User: The target is acyl carrier protein from Limisphaerales.

Target sequence: MAHMVDTEKIKALLWSAVDELNLQLRRDQRLAKSPEERLTGEGGRLDSLGLINLLVLTEQRIEAEFGCSVMLADDRAMAADTNPFATLGTLTEHIRKTLEQKLS

Starting nanobody: QVKLQESGGGLVQPGGSLRLSCASSVPLSSLQAVGWYRQAPGKQRELVAGILLGGLLEYADSVKGRFTISRDDAKNTVFLQMNSLTTEDTAVYYCNAVRVGGGLAYEYWGQGTQVTVSS

Predicted structure:
Amino acid sequence: MAHMVDTEKIKALLWSAVDELNLQLRRDQRLAKSPEERLTGEGGRLDSLGLINLLVLTEQRIEAEFGCSVMLADDRAMAADTNPFATLGTLTEHIRKTLEQKLS
Amino acid sequence: QVKLQESGGGLVQPGGSLRLSCASSVPLSSLQAVGWYRQAPGKQRELVAGILLGGLLEYADSVKGRFTISRDDAKNTVFLQMNSLTTEDTAVYYCNAVRVGGGLAYEYWGQGTQVTVSS
């Protein structure tokens, strides 16, 4: 019943985190707010530090919005062949699944 | 703090192989990213290979198919196997790690190990 999480709310939180990260990036390295924007892997725009900073900023917004702590930067819950950090879109889905498990 | 110590660099002929090691003072499972960067004279430091967030592998295009990154969690050691070396691979190779603590990301670097590819 209460285990469904609104994907649009997740996108809004992630877009806000992207806006903050972009203040720290050079103009030519800034992320577009698009589900197709590549983060890691082929054509990925972030190095390891950039990706991890994005995840921390997002975790902070999730805690503020939902009142619970999540560890998006913790790799222990992920399958080795899965890359939820490939794009902003796959990251959005990863966040949604993580929250549905936490809130259920 | 995380201490990283590289070893295994040296002089090698074109076409040869080397294996670099990076010993970590902490369990590798406590690190969000580990990897290798290199810096050739007169060039900027560049990513060579990395292991991110539970096993995602990244390679620079210039080393794909020739270099392999791996890790041994029991030994707290990250490896870089370098095959089919060319003079373009001559550089100081640095181990790098990222750790999150207290809600902040911290980056750590080793001292570097010289790799020289020359006939």

Advisor: All structures and binding outcomes here are computed predictions, with no experimental measurement behind them.

User: What do S29K and L53Y do to the nanobody?

Advisor: Binder S29 has no steady partner, while L53 rests against target A73 and F85. The pair is predicted to diminish binding. The mutant cannot be placed reliably, so contacts offer no explanation, and the starting design remains the baseline.

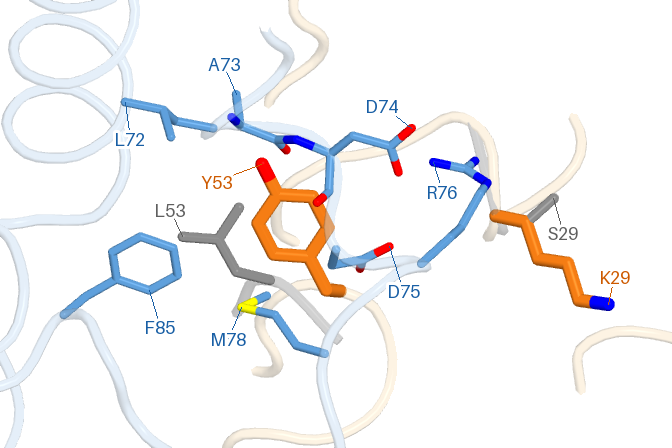
L53Y and S29K overlaid on the baseline pose near target A73 and F85, with old side chains gray, new ones orange and target residues blue. Each close-up shows one of several predicted models, with close polar atoms joined by dashes; the text goes by what most predictions agree on, which may be fewer bonds.

User: What about S29Y, Q32Y and G54H?

Advisor: Of these binder residues, only Q32 in CDR1 has a steady contact, with target I52. Predicted binding diminishes sharply, and no dependable pose emerges. A ring at 32 may fit poorly beside I52, though any of the substitutions could be responsible.

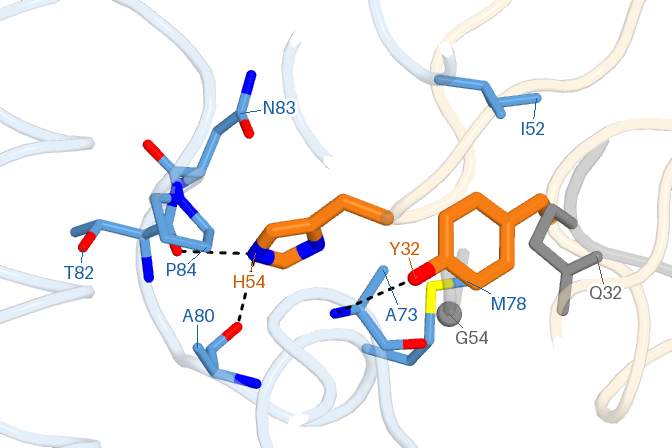
G54H and Q32Y with target I52, A73 and M78.

User: And G54A with E107Q?

Advisor: Binder G54 lacks a stable contact, and E107 lies against target L49. These modest changes are predicted to diminish binding greatly. With the mutant's placement uncertain, the cause is unclear.

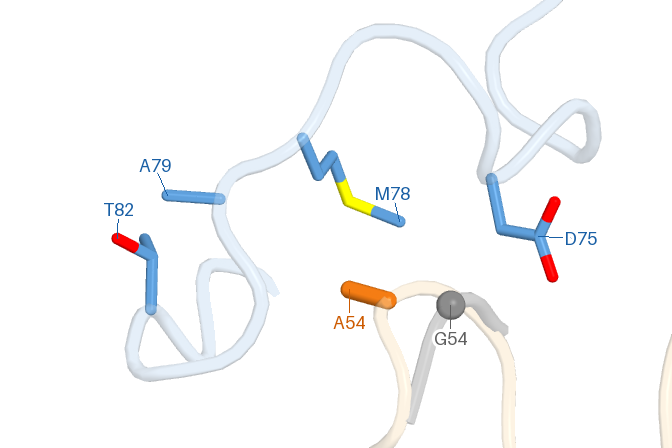
G54A overlaid on the baseline pose near target D75, M78 and A79.

User: How do L53R and V98L fare?

Advisor: Binder L53 meets target A73 and F85, and V98 in CDR3 meets target L49 and I52. Modelled binding diminishes steeply, leaving no trustworthy pose. Arginine may suit its nonpolar neighbors poorly, or the larger leucine may crowd the target helix.

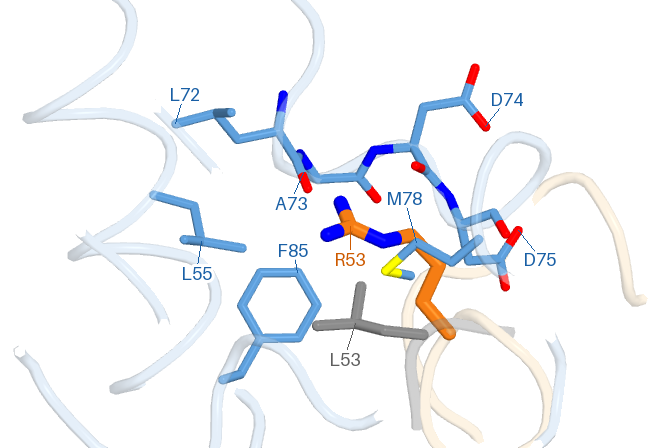
L53R overlaid on the baseline pose near target A73, D74 and F85.

User: What happens with G54D and L56V?

Advisor: In the binder's CDR2, G54 has no regular partner and L56 touches target N83. The mutant is predicted to diminish binding. Its pose is unresolved, so repulsion between the new aspartate and nearby target D75 is only a possibility.

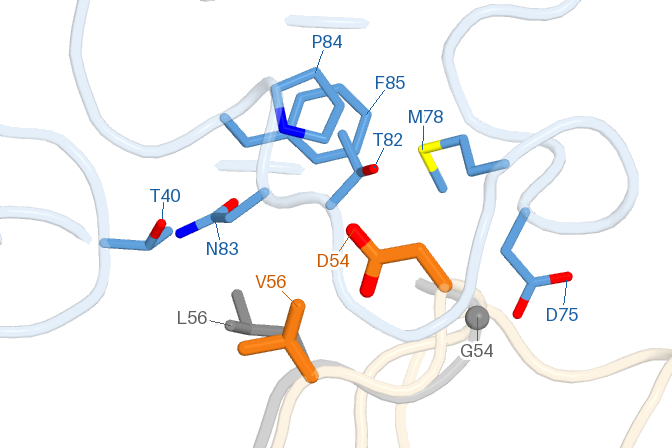
L56V and G54D overlaid on the baseline pose near target D75, M78 and N83.

User: And L52Y with L56M?

Advisor: Binder L52 sits against target S48, and L56 against target N83. Together the substitutions are predicted to boost binding, and both enter the baseline. Y52 keeps S48 and adds target L51, I52 and M78, while M56 reaches target T40 and M78. Binder L53 trades target A73 and F85 for D74. The broad ring and flexible methionine probably cover this largely hydrophobic patch more fully, though their contributions cannot be separated.

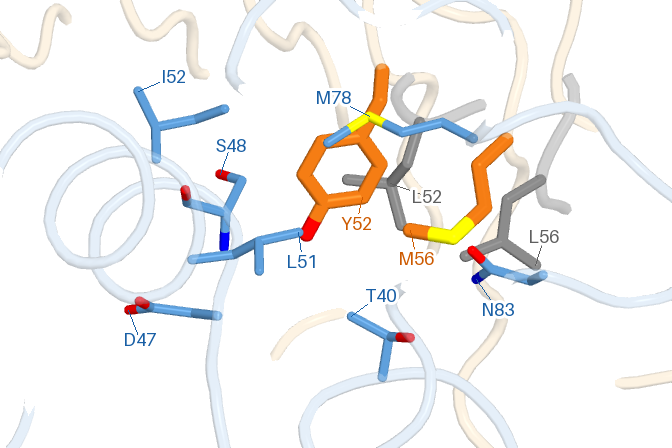
L52Y and L56M with target T40, S48, L51, I52 and M78.

User: What do Y52L, G54Y and V100I do?

Advisor: Binder Y52 covers that patch, G54 grazes the target loop around M78, and V100 contacts target V56. Binding is expected to diminish greatly. No reliable pose results, but losing the tyrosine's broad contact at 52 plausibly contributes.

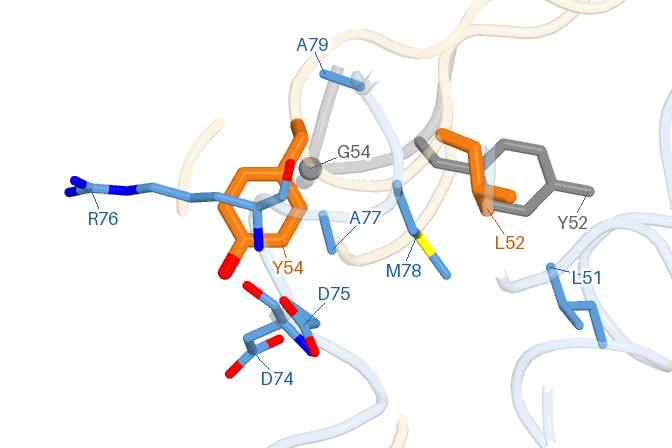
G54Y and Y52L overlaid on the baseline pose near target L51, D75 and M78.

User: How about Q32F, V98M and G103A?

Advisor: Binder Q32 touches target I52, V98 lies against target S48, L49 and I52, and the G103 backbone hydrogen-bonds to target Q60. The combination is predicted to diminish binding severely, and its placement is uncertain. As with Q32Y and V98L, extra bulk near I52 may be unwelcome.

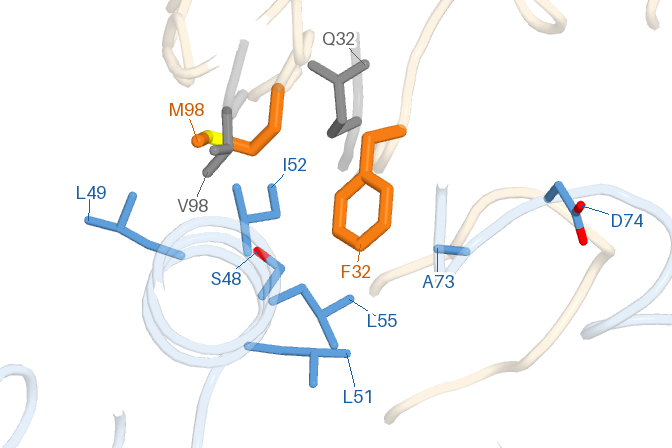
Q32F and V98M with target S48, L49 and I52.

User: And G54V with M56V?

Advisor: Binder G54 skims target D75, R76, M78 and A79, while M56 contacts target T40 and M78. Predicted binding is essentially unchanged, so the baseline stays. V54 brushes M78 and V56 meets target F85. Binder Q32 gains target A73 and D74, and binder Y37 hydrogen-bonds to target S48. These gains may offset the lost methionine contacts.

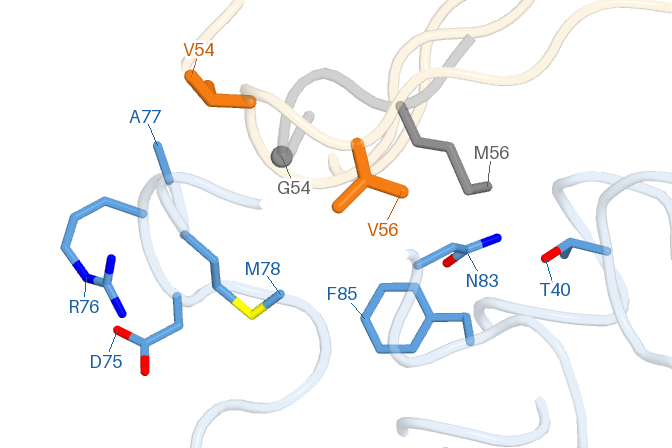
G54V and M56V with target T40, M78 and F85.

User: What about A33V, Y52D and L53F?

Advisor: Binder A33 grazes target S48, Y52 spans target S48, L51, I52 and M78, and L53 meets target D74. Modelled binding holds about level, and the baseline stands. In a different pose, V33 contacts I52, D52 hydrogen-bonds to S48, and F53 nestles among target L51, L55, A73, M78 and F85. The new ring may compensate for the one removed.

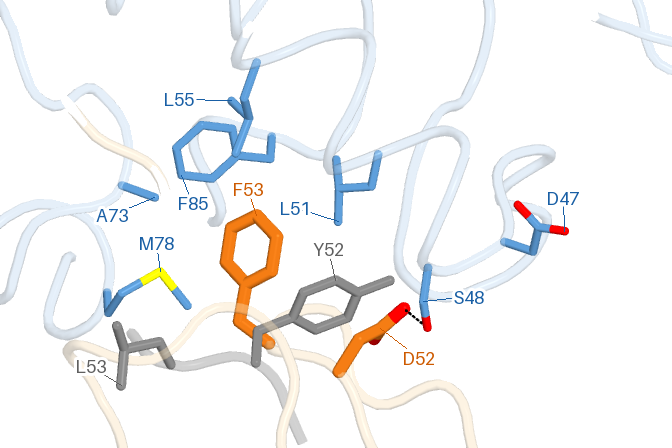
Y52D and L53F with target S48, L51, M78 and F85.

User: And Y52L with V100M?

Advisor: Binder Y52 bridges the target's S48 helix and M78, and V100 rests on target V56. This pair is predicted to diminish binding markedly, with no credible pose. Removing the ring without a replacement is a likely cause, although methionine at 100 may also hurt.

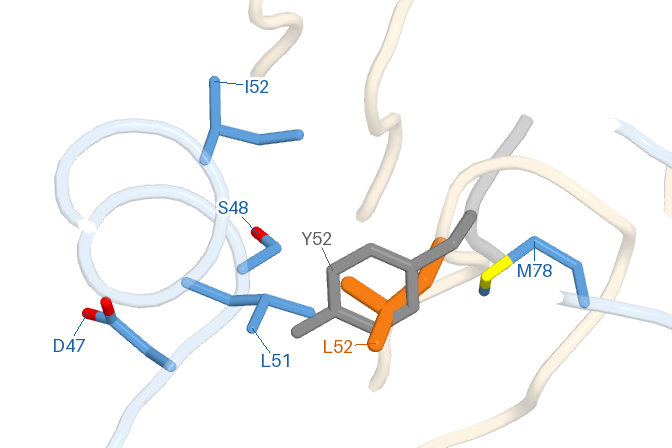
Y52L with target S48, L51, I52 and M78.

User: What comes of G55E and G103Y?

Advisor: Binder G55 brushes target A79, and G103 makes its backbone hydrogen bond to target Q60. Computed binding diminishes sharply. The pose shifts, leaving E55 in faint contact with target M78 and Y103 with target V56 and Q60. The Q60 bond disappears, as does one from binder E58 to the target G41 backbone. The new side chains seem to offer little in return.

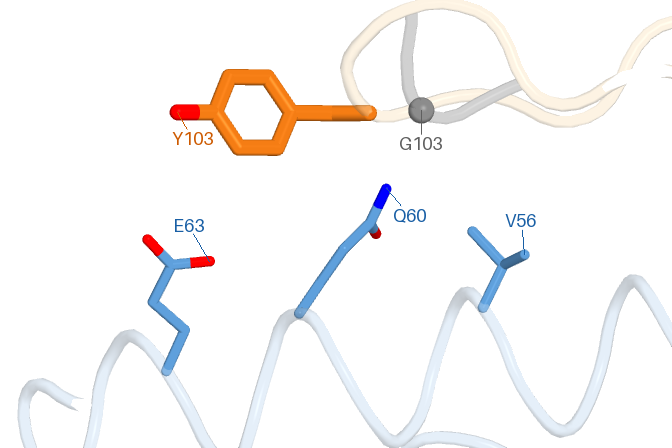
G103Y with target V56, Q60 and E63.

User: How do A33F, G54F and V100S fare?

Advisor: Binder A33 and G54 only skim target S48 and the M78 loop, respectively, while V100 contacts target V56. The trio is predicted to boost binding greatly and becomes the baseline. F33 presses against S48, F54 settles among target L51, M78 and F85, and binder A105 gains target N53. S100 merely brushes target I52 and V56, and binder E58 loses its bond to target G41, suggesting that bond is dispensable. Filling the hydrophobic patch with F54 is a plausible reason, but no substitution is isolated.

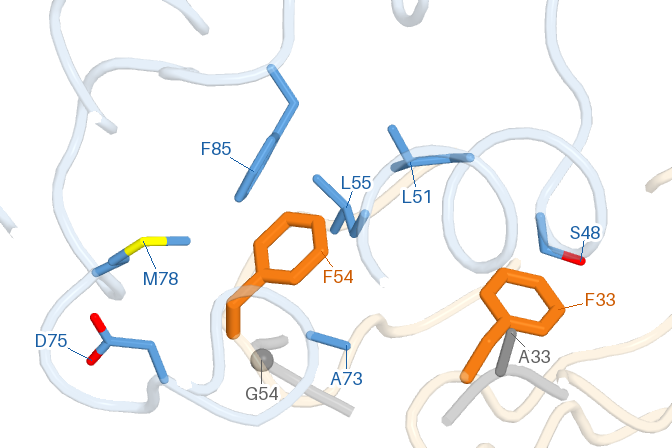
G54F and A33F with target S48, L51, M78 and F85.

User: What about L104R and Y106Q?

Advisor: Binder L104 lightly touches target V56, and Y106 target L49. Predicted binding stays much the same, and neither is kept. R104 grazes target N53 and V56, and Q106 still skims L49. The binder's G103 and A105 backbones gain hydrogen bonds to target Q60 and N53, so the contacts do not explain the flat result.

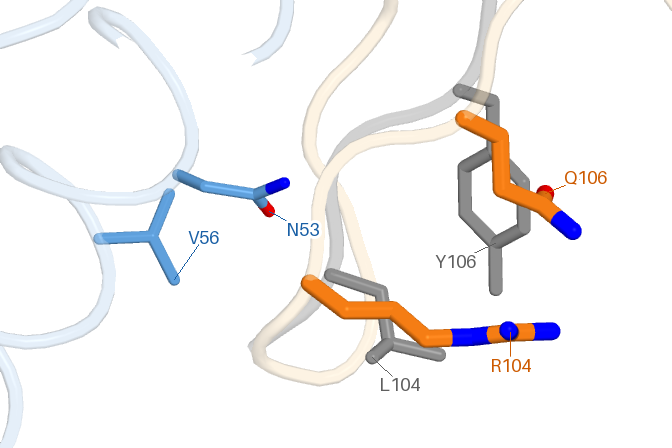
L104R and Y106Q with target N53 and V56.

User: And G103R with L104R?

Advisor: Both binder residues graze target V56, and G103 also brushes target Q60. The pair is predicted to boost binding and joins the baseline. R103 lightly contacts target V56, L57 and Q60, and R104 target N53 and V56. The binder's G102 and A105 backbones hydrogen-bond to Q60 and N53, respectively. Added positive charge may suit this acidic protein. The previous mutant points toward R103 as the difference, though its Y106Q clouds the comparison.

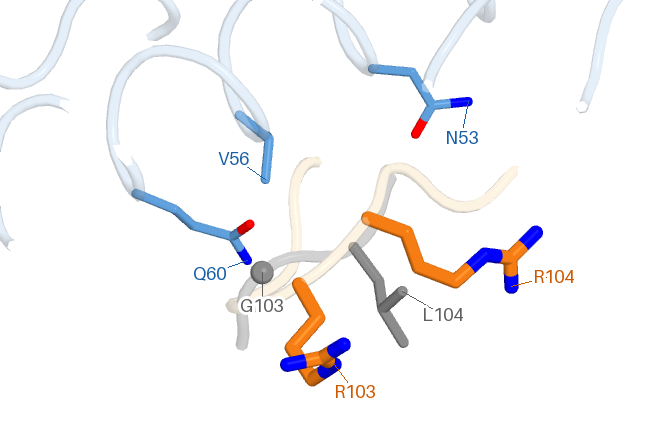
G103R and L104R with target N53, V56 and Q60.

User: What do G55Y and M56F do?

Advisor: Binder G55 skims target M78, and M56 lies against target T40 and M78. Binding is predicted to diminish, so neither carries forward. Y55 grazes target R76 and F56 meets target N83. Binder Y37 gains hydrogen bonds to target S48, but Y52 loses target I52 and F54 loses target L51 and F85. The extra rings may dislodge those already seated.

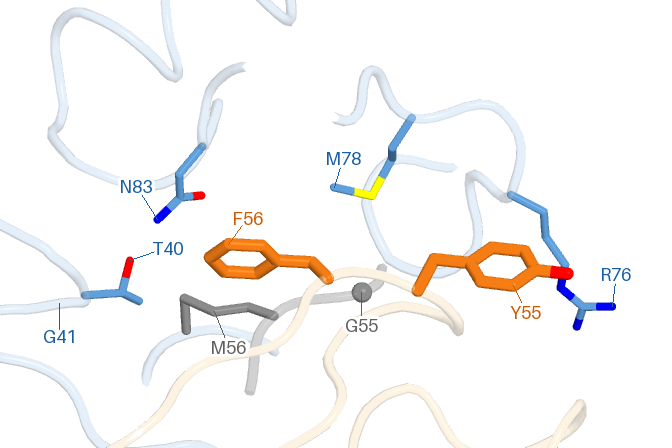
M56F and G55Y with target T40, R76, M78 and N83.

User: Which design is best overall?

Advisor: The one combining A33F, L52Y, G54F, L56M, V100S, G103R and L104R, which together are predicted to boost binding greatly over the start, with a confidently modelled interface.

Final nanobody: QVKLQESGGGLVQPGGSLRLSCASSVPLSSLQFVGWYRQAPGKQRELVAGIYLFGMLEYADSVKGRFTISRDDAKNTVFLQMNSLTTEDTAVYYCNAVRSGGRRAYEYWGQGTQVTVSS

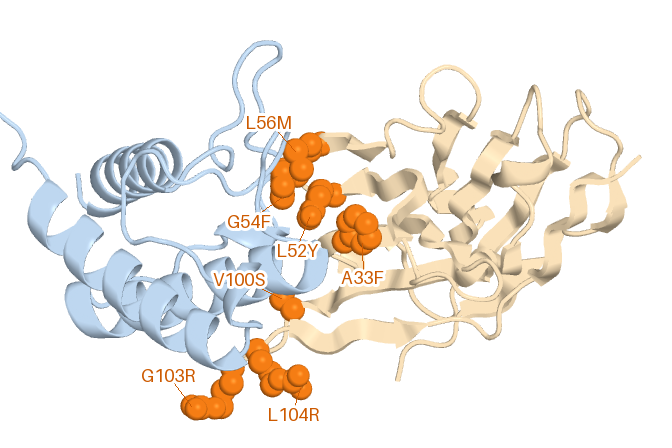
The whole final complex, with the target pale blue, the binder pale orange and side chains that differ from the start as orange spheres.

User: What does this target want from a binder?

Advisor: The predictions favor hydrophobic coverage from CDR2: aromatic Y52 on target S48, L51 and I52, F54 on target L51, M78 and F85, and flexible M56 on target T40 and M78. In CDR1, aromatic F33 meets target S48, while polar Q32 touches target I52 and A73 and hydrogen-bonds to D74.

In CDR3, they favor compact V98 against target S48, L49 and I52, E107 beside L49, a small residue at 100, and arginines at 103 and 104, flanked by backbone hydrogen bonds to target Q60 and N53.

They disfavor mutants with rings at binder position 32, larger residues at 98 or 100, loss of Y52 without a replacement ring that seats, or rings at both 55 and 56. Because every mutant combines substitutions, these preferences remain inferences.